Interviewer: Which surface does this binder cover? The target is immunity protein 50 of a polymorphic toxin system, from Burkholderiaceae: MNDLKAFNQFHDWYLDTVHVSKESETLTLGLYLQERRALVSFIGINRCALQDFGLQNIVYRIEPLNPGSPQYETAQQILAKAQRWTDSHPSNIARLFSTCGAEVIVEFNSIEITMESADSGEISKAGT

The starting design is a 93-residue minibinder: HSRIWASLGGPREVRLTLGDRAVTVPATVTPDPDRDRAYVTIRAESLSDEELNAFMRGPGVVTFPDGTVARADLYRVTQDNITFVAAPLPERR

A model of the two together, with the target as the first chain:
Amino acid sequence: MNDLKAFNQFHDWYLDTVHVSKESETLTLGLYLQERRALVSFIGINRCALQDFGLQNIVYRIEPLNPGSPQYETAQQILAKAQRWTDSHPSNIARLFSTCGAEVIVEFNSIEITMESADSGEISKAGT
Amino acid sequence: HSRIWASLGGPREVRLTLGDRAVTVPATVTPDPDRDRAYVTIRAESLSDEELNAFMRGPGVVTFPDGTVARADLYRVTQDNITFVAAPLPERR
């Protein structure tokens, strides 16, 4: 269903940013490892829960949860305390959990990962 | 300002290289010559999980059918597509 190949690639990355936008219905996680940064955007969110966010958050895994699994049912129980933004009921649930720090649970429609380039200023030369 | 992008647009096979590993994949190339770059989009299943993980940790190289060689930085991943930014290789250290 949501078989994003990069989903499990953030082991040992650090989470330092959580951004929620009601206008775009997104939850964006800012992750880094050394010089590289990634933005993981959950799109079409309706409910989310954030726990234990600290100054250091070391990601163990970001994973989709299988409907009907105990982990999915537990996530639904946690999300039951959250206010819904819309009447939509996305069935996809993902969990970020850490060896140290934050846990994030989010109900969403789709996901997009963007790598922030170290050369975002790119080789646009001053010799215009 | 780079002329290397002028004829590279559209569907073509490209070779993506990281270290001594390489894969040849169909891609759609979208030049952006004003920024001296091109976007190289492949289907997500064209890379193994191991190959994708390697590109998430550092840049590789893309080789186009005309022999042009560029740095390839992973830019975006969705369920369907993986997109790289191709840019001129930096000068050697």

Designer: It covers a helix near the target's N-terminus and a strand near its C-terminus. The binder's second helix lies against target Lys5, Ala6 and Gln9, while its fifth strand pairs with the backbone of target Ile113 and Met115. All structures and binding outcomes here are computed predictions, with nothing measured experimentally.

Interviewer: In the binder, does p.Ser48Asp + p.Arg76Phe leave binding intact?

Designer: No, it severely impairs predicted binding, and no reliable placement emerges. Binder Ser48 only grazes target Lys5, but binder Arg76 rests against target Glu112 and forms a salt bridge with it. Phenylalanine cannot supply that charge, a plausible cause, though the two mutations are not separated.

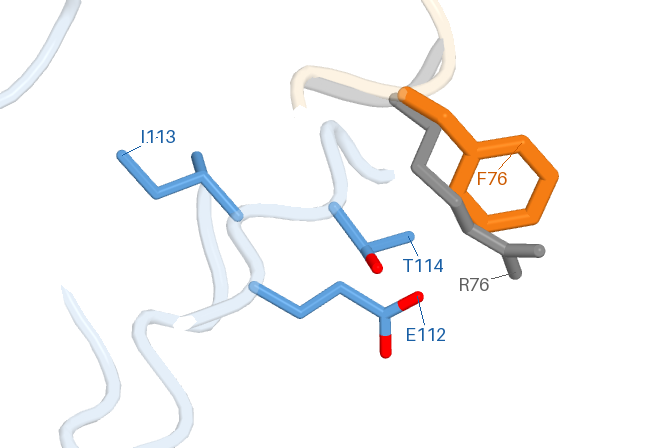
Binder p.Arg76Phe is overlaid on the earlier pose, with the old side chain gray, the new one orange, and target Glu112, Ile113 and Thr114 blue. Only one of the repeated predictions is pictured each time, with dashes for its possible hydrogen bonds; only those that persist from model to model count as bonds in the text.

Interviewer: Explain briefly how p.Arg37Thr + p.Tyr75Phe changes binding.

Designer: It leaves predicted binding about as is, so the start remains the running best. Binder Phe75 keeps tyrosine's packing on target Thr114 and its backbone hydrogen bond with Met115, suggesting the hydroxyl is dispensable. Binder Thr37 gives up only arginine's glancing contact with target Asp119 and Glu122.

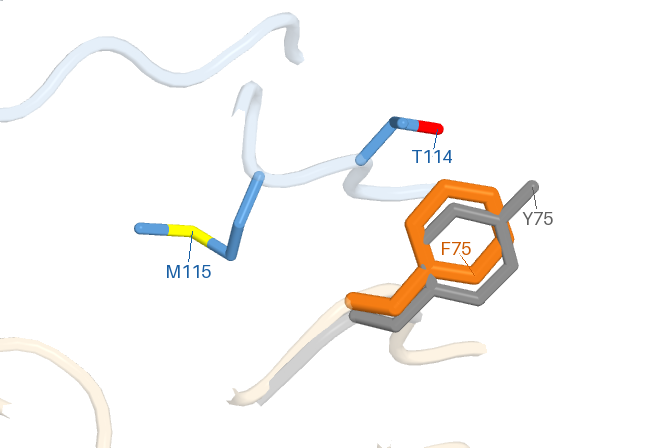
Binder p.Tyr75Phe is shown with target Thr114 and Met115.

Interviewer: Does p.Pro59Val + p.Val77Ile make the binder stickier?

Designer: Yes, it is predicted to be stickier, and becomes the running best. Binder Ile77 keeps the backbone bond with target Ile113 and packs against Ala6 and Ile113, where valine meets Leu4. The extra carbon may fill that space better, though credit cannot be assigned. Binder position 59 skims target Arg36 either way. Elsewhere, binder Asn53 gains a hydrogen bond to target Gln9, and binder Asp73 a salt bridge with target Arg36.

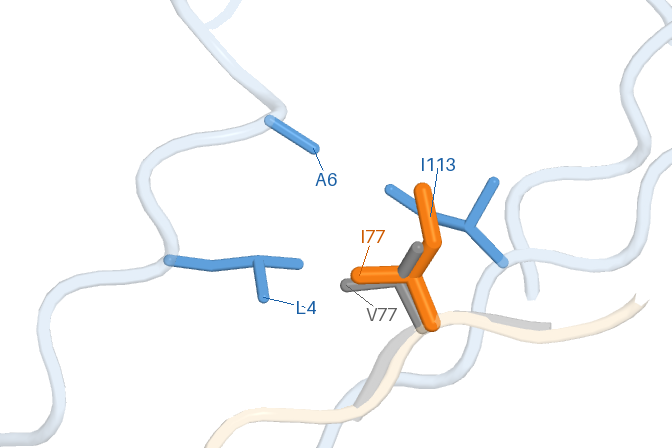
Binder p.Val77Ile is shown with target Leu4, Ala6 and Ile113.

Interviewer: Should p.Asp49Val + p.Asn53Asp be considered a gain-of-binding variant?

Designer: No, it loses predicted binding. Binder position 49 still rests on target Lys5, but position 53 trades its hydrogen bond with target Gln9 for simple packing. Aspartate lacks asparagine's hydrogen-bond donor, which may matter here. The bridge from binder Asp73 to target Arg36 also disappears.

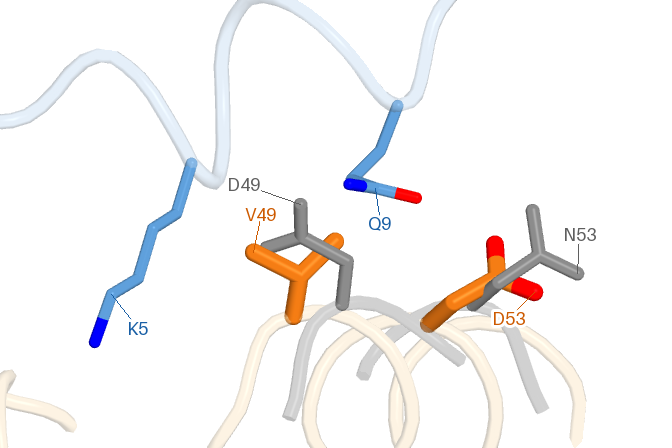
Binder p.Asp49Val + p.Asn53Asp is shown with target Lys5 and Gln9.

Interviewer: Give me a call on p.Asn53Asp + p.Leu74Ile: keep, cut, or indifferent?

Designer: Cut; modelled binding worsens. Binder position 74 contacts target Met115 with either side chain, while binder Asp53 again loses the hydrogen bond to target Gln9. The repetition casts suspicion on the aspartate without isolating it.

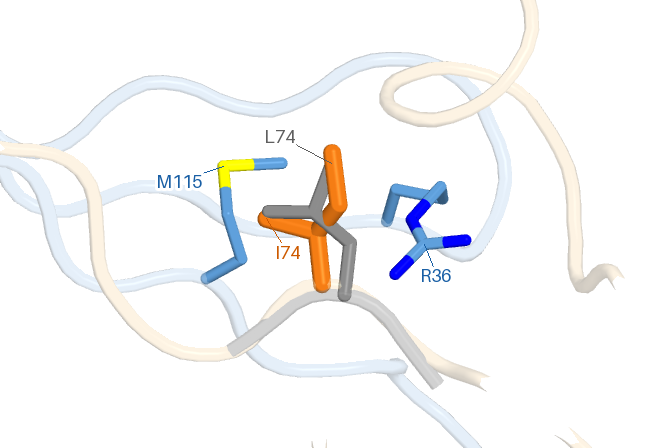
Binder p.Leu74Ile is shown with target Arg36 and Met115.

Interviewer: Is binding intact after p.Asp49Gln + p.Arg71Val?

Designer: No, predicted binding is badly impaired, and the binder's placement becomes uncertain. In the running best, binder Asp49 lies against target Lys5, and binder Arg71 brushes target Asp119 and Ile123. Each mutation removes a charge near an opposite one, but such modest contacts do not readily explain so large a loss.

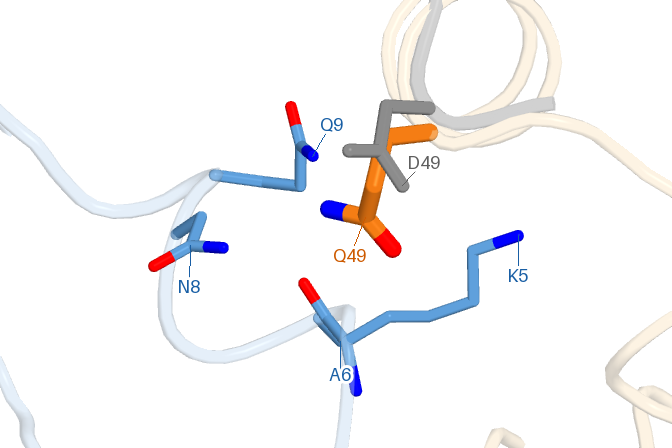
Binder p.Asp49Gln is overlaid on the earlier pose beside target Lys5, Ala6, Asn8 and Gln9.

Interviewer: How does p.Arg37Ala + p.Arg76Ala change binding?

Designer: It erodes predicted binding sharply, leaving no dependable arrangement of the complex. Binder Arg37 has no consistent target contact, whereas alanine at 76 has neither the reach nor the charge to bridge to target Glu112. Losing Arg76 is therefore the likelier cause.

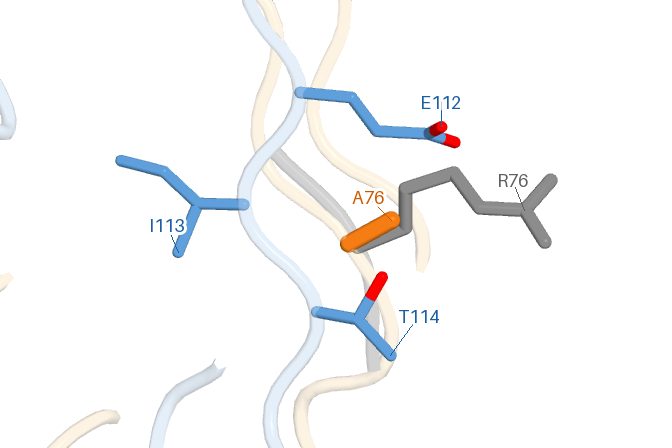
Binder p.Arg76Ala is overlaid on the earlier pose beside target Glu112, Ile113 and Thr114.

Interviewer: Does p.Thr78Tyr make the binder stickier?

Designer: Yes, stickier in the prediction, and this single mutation joins the running best. Threonine scarcely reaches target Leu4, Ile111 and Glu112, while tyrosine settles against Glu112, probably because its ring offers more reach and surface. Packing also appears between binder Ala44 and target Lys5, binder Arg57 and target Trp13, and binder Asp73 and target Ser117, although binder Asn53 loses a hydrogen bond to target Gln9.

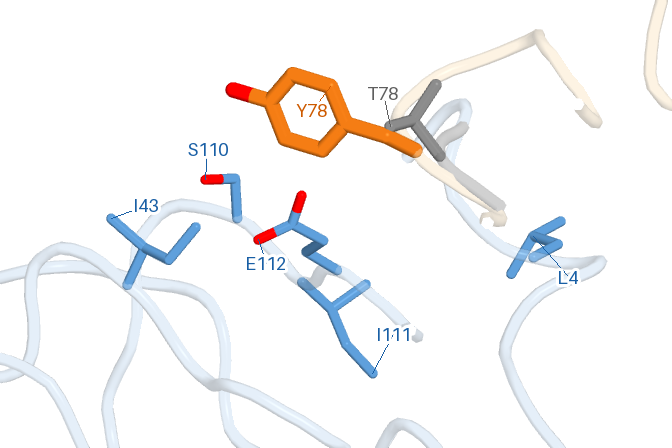
Binder p.Thr78Tyr is shown with target Leu4, Ile43, Ser110, Ile111 and Glu112.

Interviewer: Is p.Thr30Ile + p.Tyr78Thr a gain-of-binding variant?

Designer: No, it loses computed binding. Binder position 30 makes no lasting target contact in either form. Restoring threonine at 78 reduces the packing on target Glu112 to a light touch, and the packing on target Lys5 and Trp13 by binder Ala44 and Arg57 goes too. That fits a reversal of tyrosine's benefit.

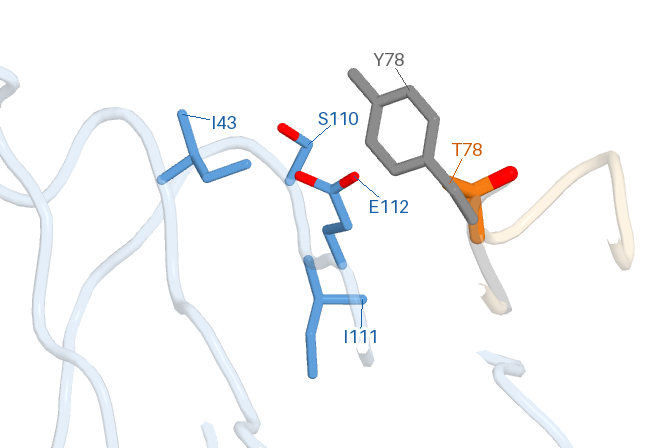
Binder p.Tyr78Thr is shown with target Ile43, Ser110, Ile111 and Glu112.

Interviewer: Keep, cut, or indifferent on p.Leu52Gln?

Designer: Cut; predicted binding worsens. Leu52, on the binder's second helix, nestles against target Lys5 and Gln9. Glutamine replaces that with a hydrogen bond to Gln9. Long polar side chains have carbon stretches that leucine can cover, and that cover seems worth more than the new bond.

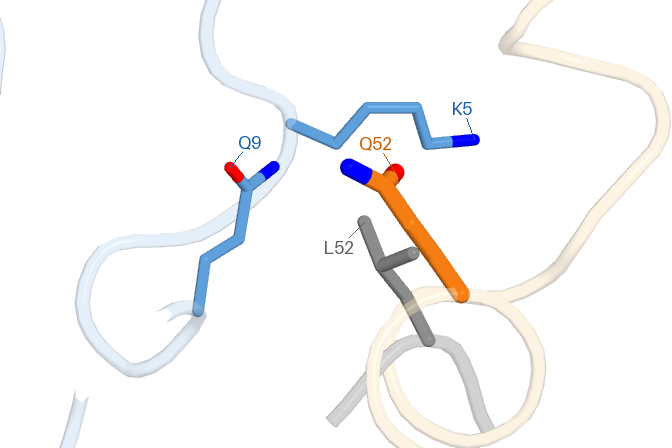
Binder p.Leu52Gln is shown with target Lys5 and Gln9.

Interviewer: Does p.Asn53Ser leave binding intact?

Designer: No, it impairs modelled binding. In the running best, the side chain of binder Asn53 hydrogen-bonds to the backbone of target Gln9. Serine bonds to Gln9 through its own backbone instead, perhaps because its side chain is too short. Binder Ala44 and Arg57 also lose their packing on target Lys5 and Trp13.

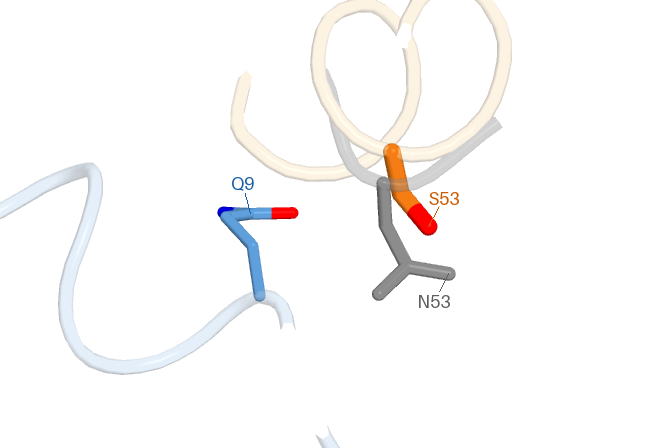
Binder p.Asn53Ser is shown with target Gln9.

Interviewer: What does p.Tyr78Ala do to binding?

Designer: It erodes predicted binding. Alanine only skims target Ile111 and gives up the contact with Glu112. Binder Leu74 gains packing on target Met115, apparently without compensating. With alanine and threonine both trailing tyrosine, this position seems to reward a larger side chain.

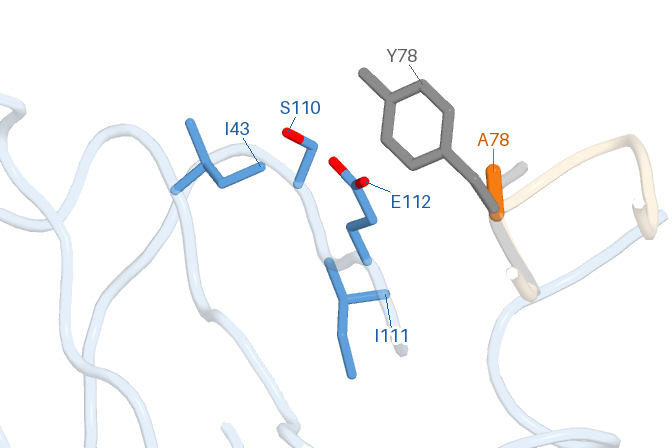
Binder p.Tyr78Ala is shown with target Ile43, Ser110, Ile111 and Glu112.

Interviewer: Is the binder stickier with p.Ile77Phe?

Designer: No, it is predicted to be less sticky. Phenylalanine retains the packing on target Ala6 and Ile113 and the backbone bond, so those contacts do not explain the loss. Its bulk may shift the binder: Ala44 leaves target Lys5, and binder Asp80 comes near the like-charged target Asp3.

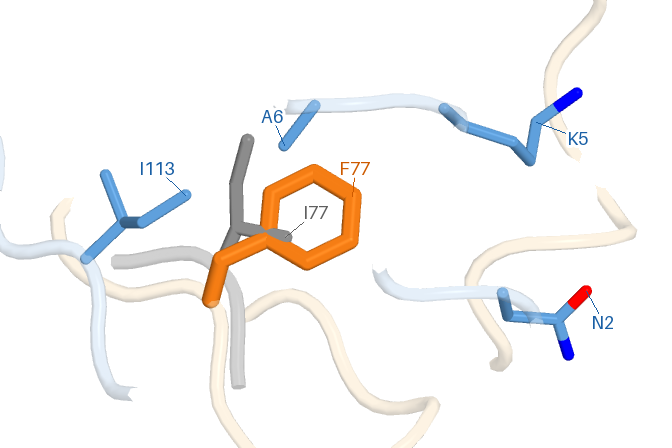
Binder p.Ile77Phe is shown with target Asn2, Lys5, Ala6 and Ile113.

Interviewer: Does p.Asn53Leu + p.Ile77Leu count as a gain of binding?

Designer: No, the predicted loss is large. Binder Leu53 touches target Gln9, but its side chain cannot hydrogen-bond. Binder Leu77 keeps its contacts with target Ile113 yet loses Ala6, suggesting that where the side chain branches matters. A salt bridge from binder Arg71 to target Asp119 also goes. Either mutation, or both, could be responsible.

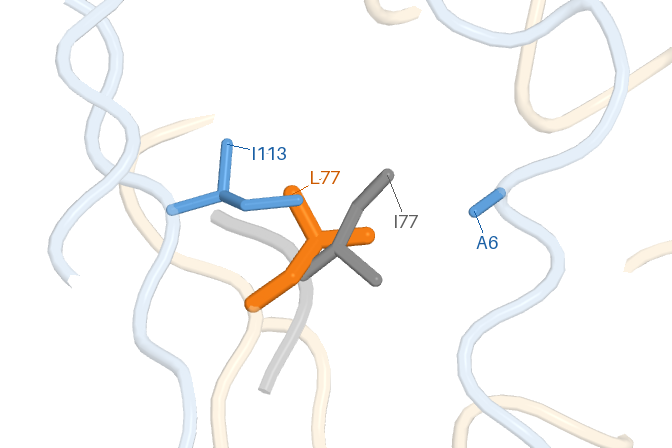
Binder p.Ile77Leu is shown with target Ala6 and Ile113.

Interviewer: What is your call on p.Glu51Leu + p.Gln79Asp: keep, cut, or indifferent?

Designer: Keep; predicted binding improves, making this the running best. Binder position 51 has no persistent target contact before or after, and loop position 79 keeps its backbone hydrogen bond to target Asp3, so the direct contacts offer no explanation. The effect may be indirect: binder Leu52 gains packing on target Ala6, and binder Asn53 and Arg57 gain hydrogen bonds to target Gln9.

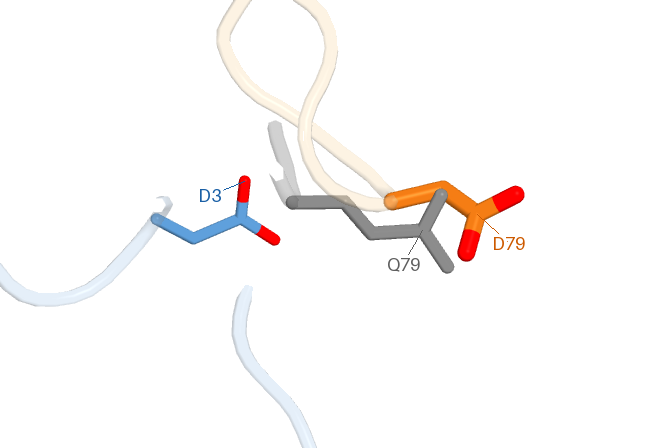
Binder p.Gln79Asp is shown with target Asp3.

Interviewer: Does binding stay intact with p.Asp49Val + p.Tyr75Leu?

Designer: No, computed binding is impaired. Binder Val49 sits against target Lys5 more fully than aspartate does, but removes a negative charge near that lysine. Binder Leu75 preserves the backbone bond with target Met115, while binder Asn53 loses a hydrogen bond to target Gln9. The missing charge or the missing ring could each contribute.

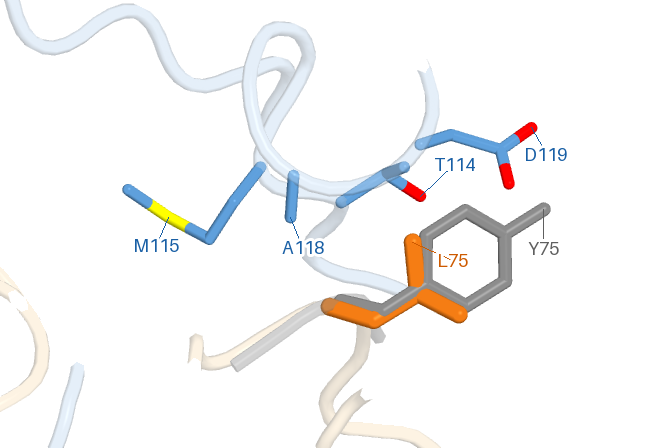
Binder p.Tyr75Leu is shown with target Thr114, Met115, Ala118 and Asp119.

Interviewer: Explain how p.Tyr75Ile + p.Arg76Val changes binding.

Designer: It greatly erodes predicted binding, and the binder cannot be placed with confidence. Isoleucine could in principle keep binder Tyr75's backbone bond with target Met115, but valine cannot reproduce binder Arg76's salt bridge with target Glu112. The arginine is again the main suspect.

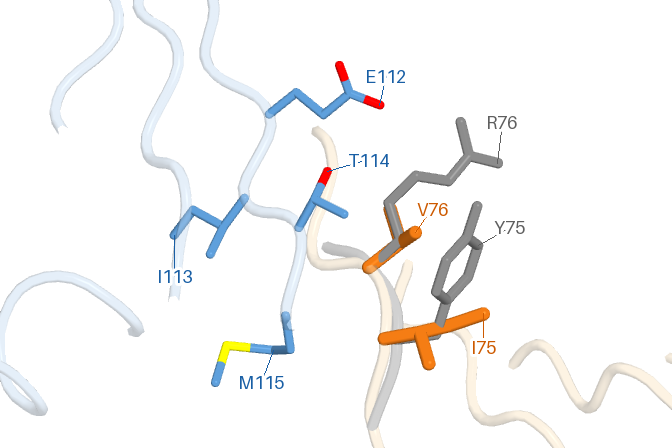
Binder p.Tyr75Ile + p.Arg76Val is overlaid on the earlier pose beside target Glu112, Ile113, Thr114 and Met115.

Interviewer: Which design is best overall?

Designer: The one carrying p.Glu51Leu + p.Pro59Val + p.Val77Ile + p.Thr78Tyr + p.Gln79Asp. Its predicted binding is far better than the start's, and its interface is modelled confidently. Its sequence is: HSRIWASLGGPREVRLTLGDRAVTVPATVTPDPDRDRAYVTIRAESLSDELLNAFMRGVGVVTFPDGTVARADLYRIYDDNITFVAAPLPERR

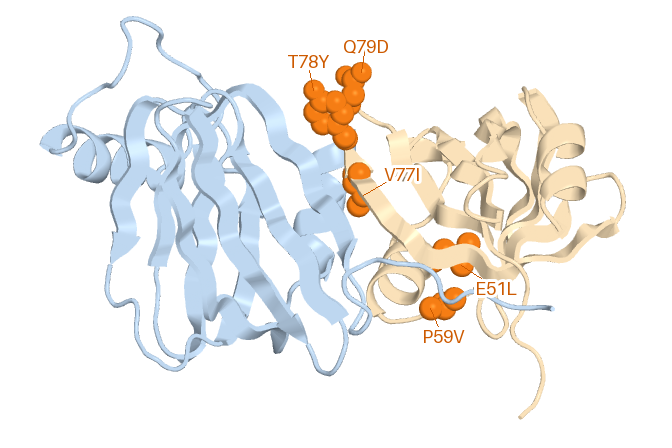
The final complex shows the target in pale blue and the binder in pale orange, with side chains that differ from the start as orange spheres.

Interviewer: What does this target want from a binder?

Designer: Along the target's strand, the predictions favor backbone pairing from binder positions 75 and 77 to target Met115 and Ile113. They favor an aromatic residue at 75, isoleucine at 77, and both Arg76 and Tyr78 against target Glu112. Every variant lacking Arg76 fares far worse, although each carries a second mutation.

Along the target's helix, they favor a hydrophobic leucine at binder position 52 and a hydrogen-bonding asparagine at 53, facing target Gln9. The final model also has binder Met56 against target Gln9, Phe10 and Met115, and binder Asp73 paired with target Arg36, though no variant tests those positions.

They argue against a small residue at binder position 78, phenylalanine at 77, glutamine at 52 and serine at 53. More tentatively, since the evidence comes from paired mutations, they also disfavor aspartate or leucine at 53, leucine at 77, and removing binder Asp49 from beside target Lys5.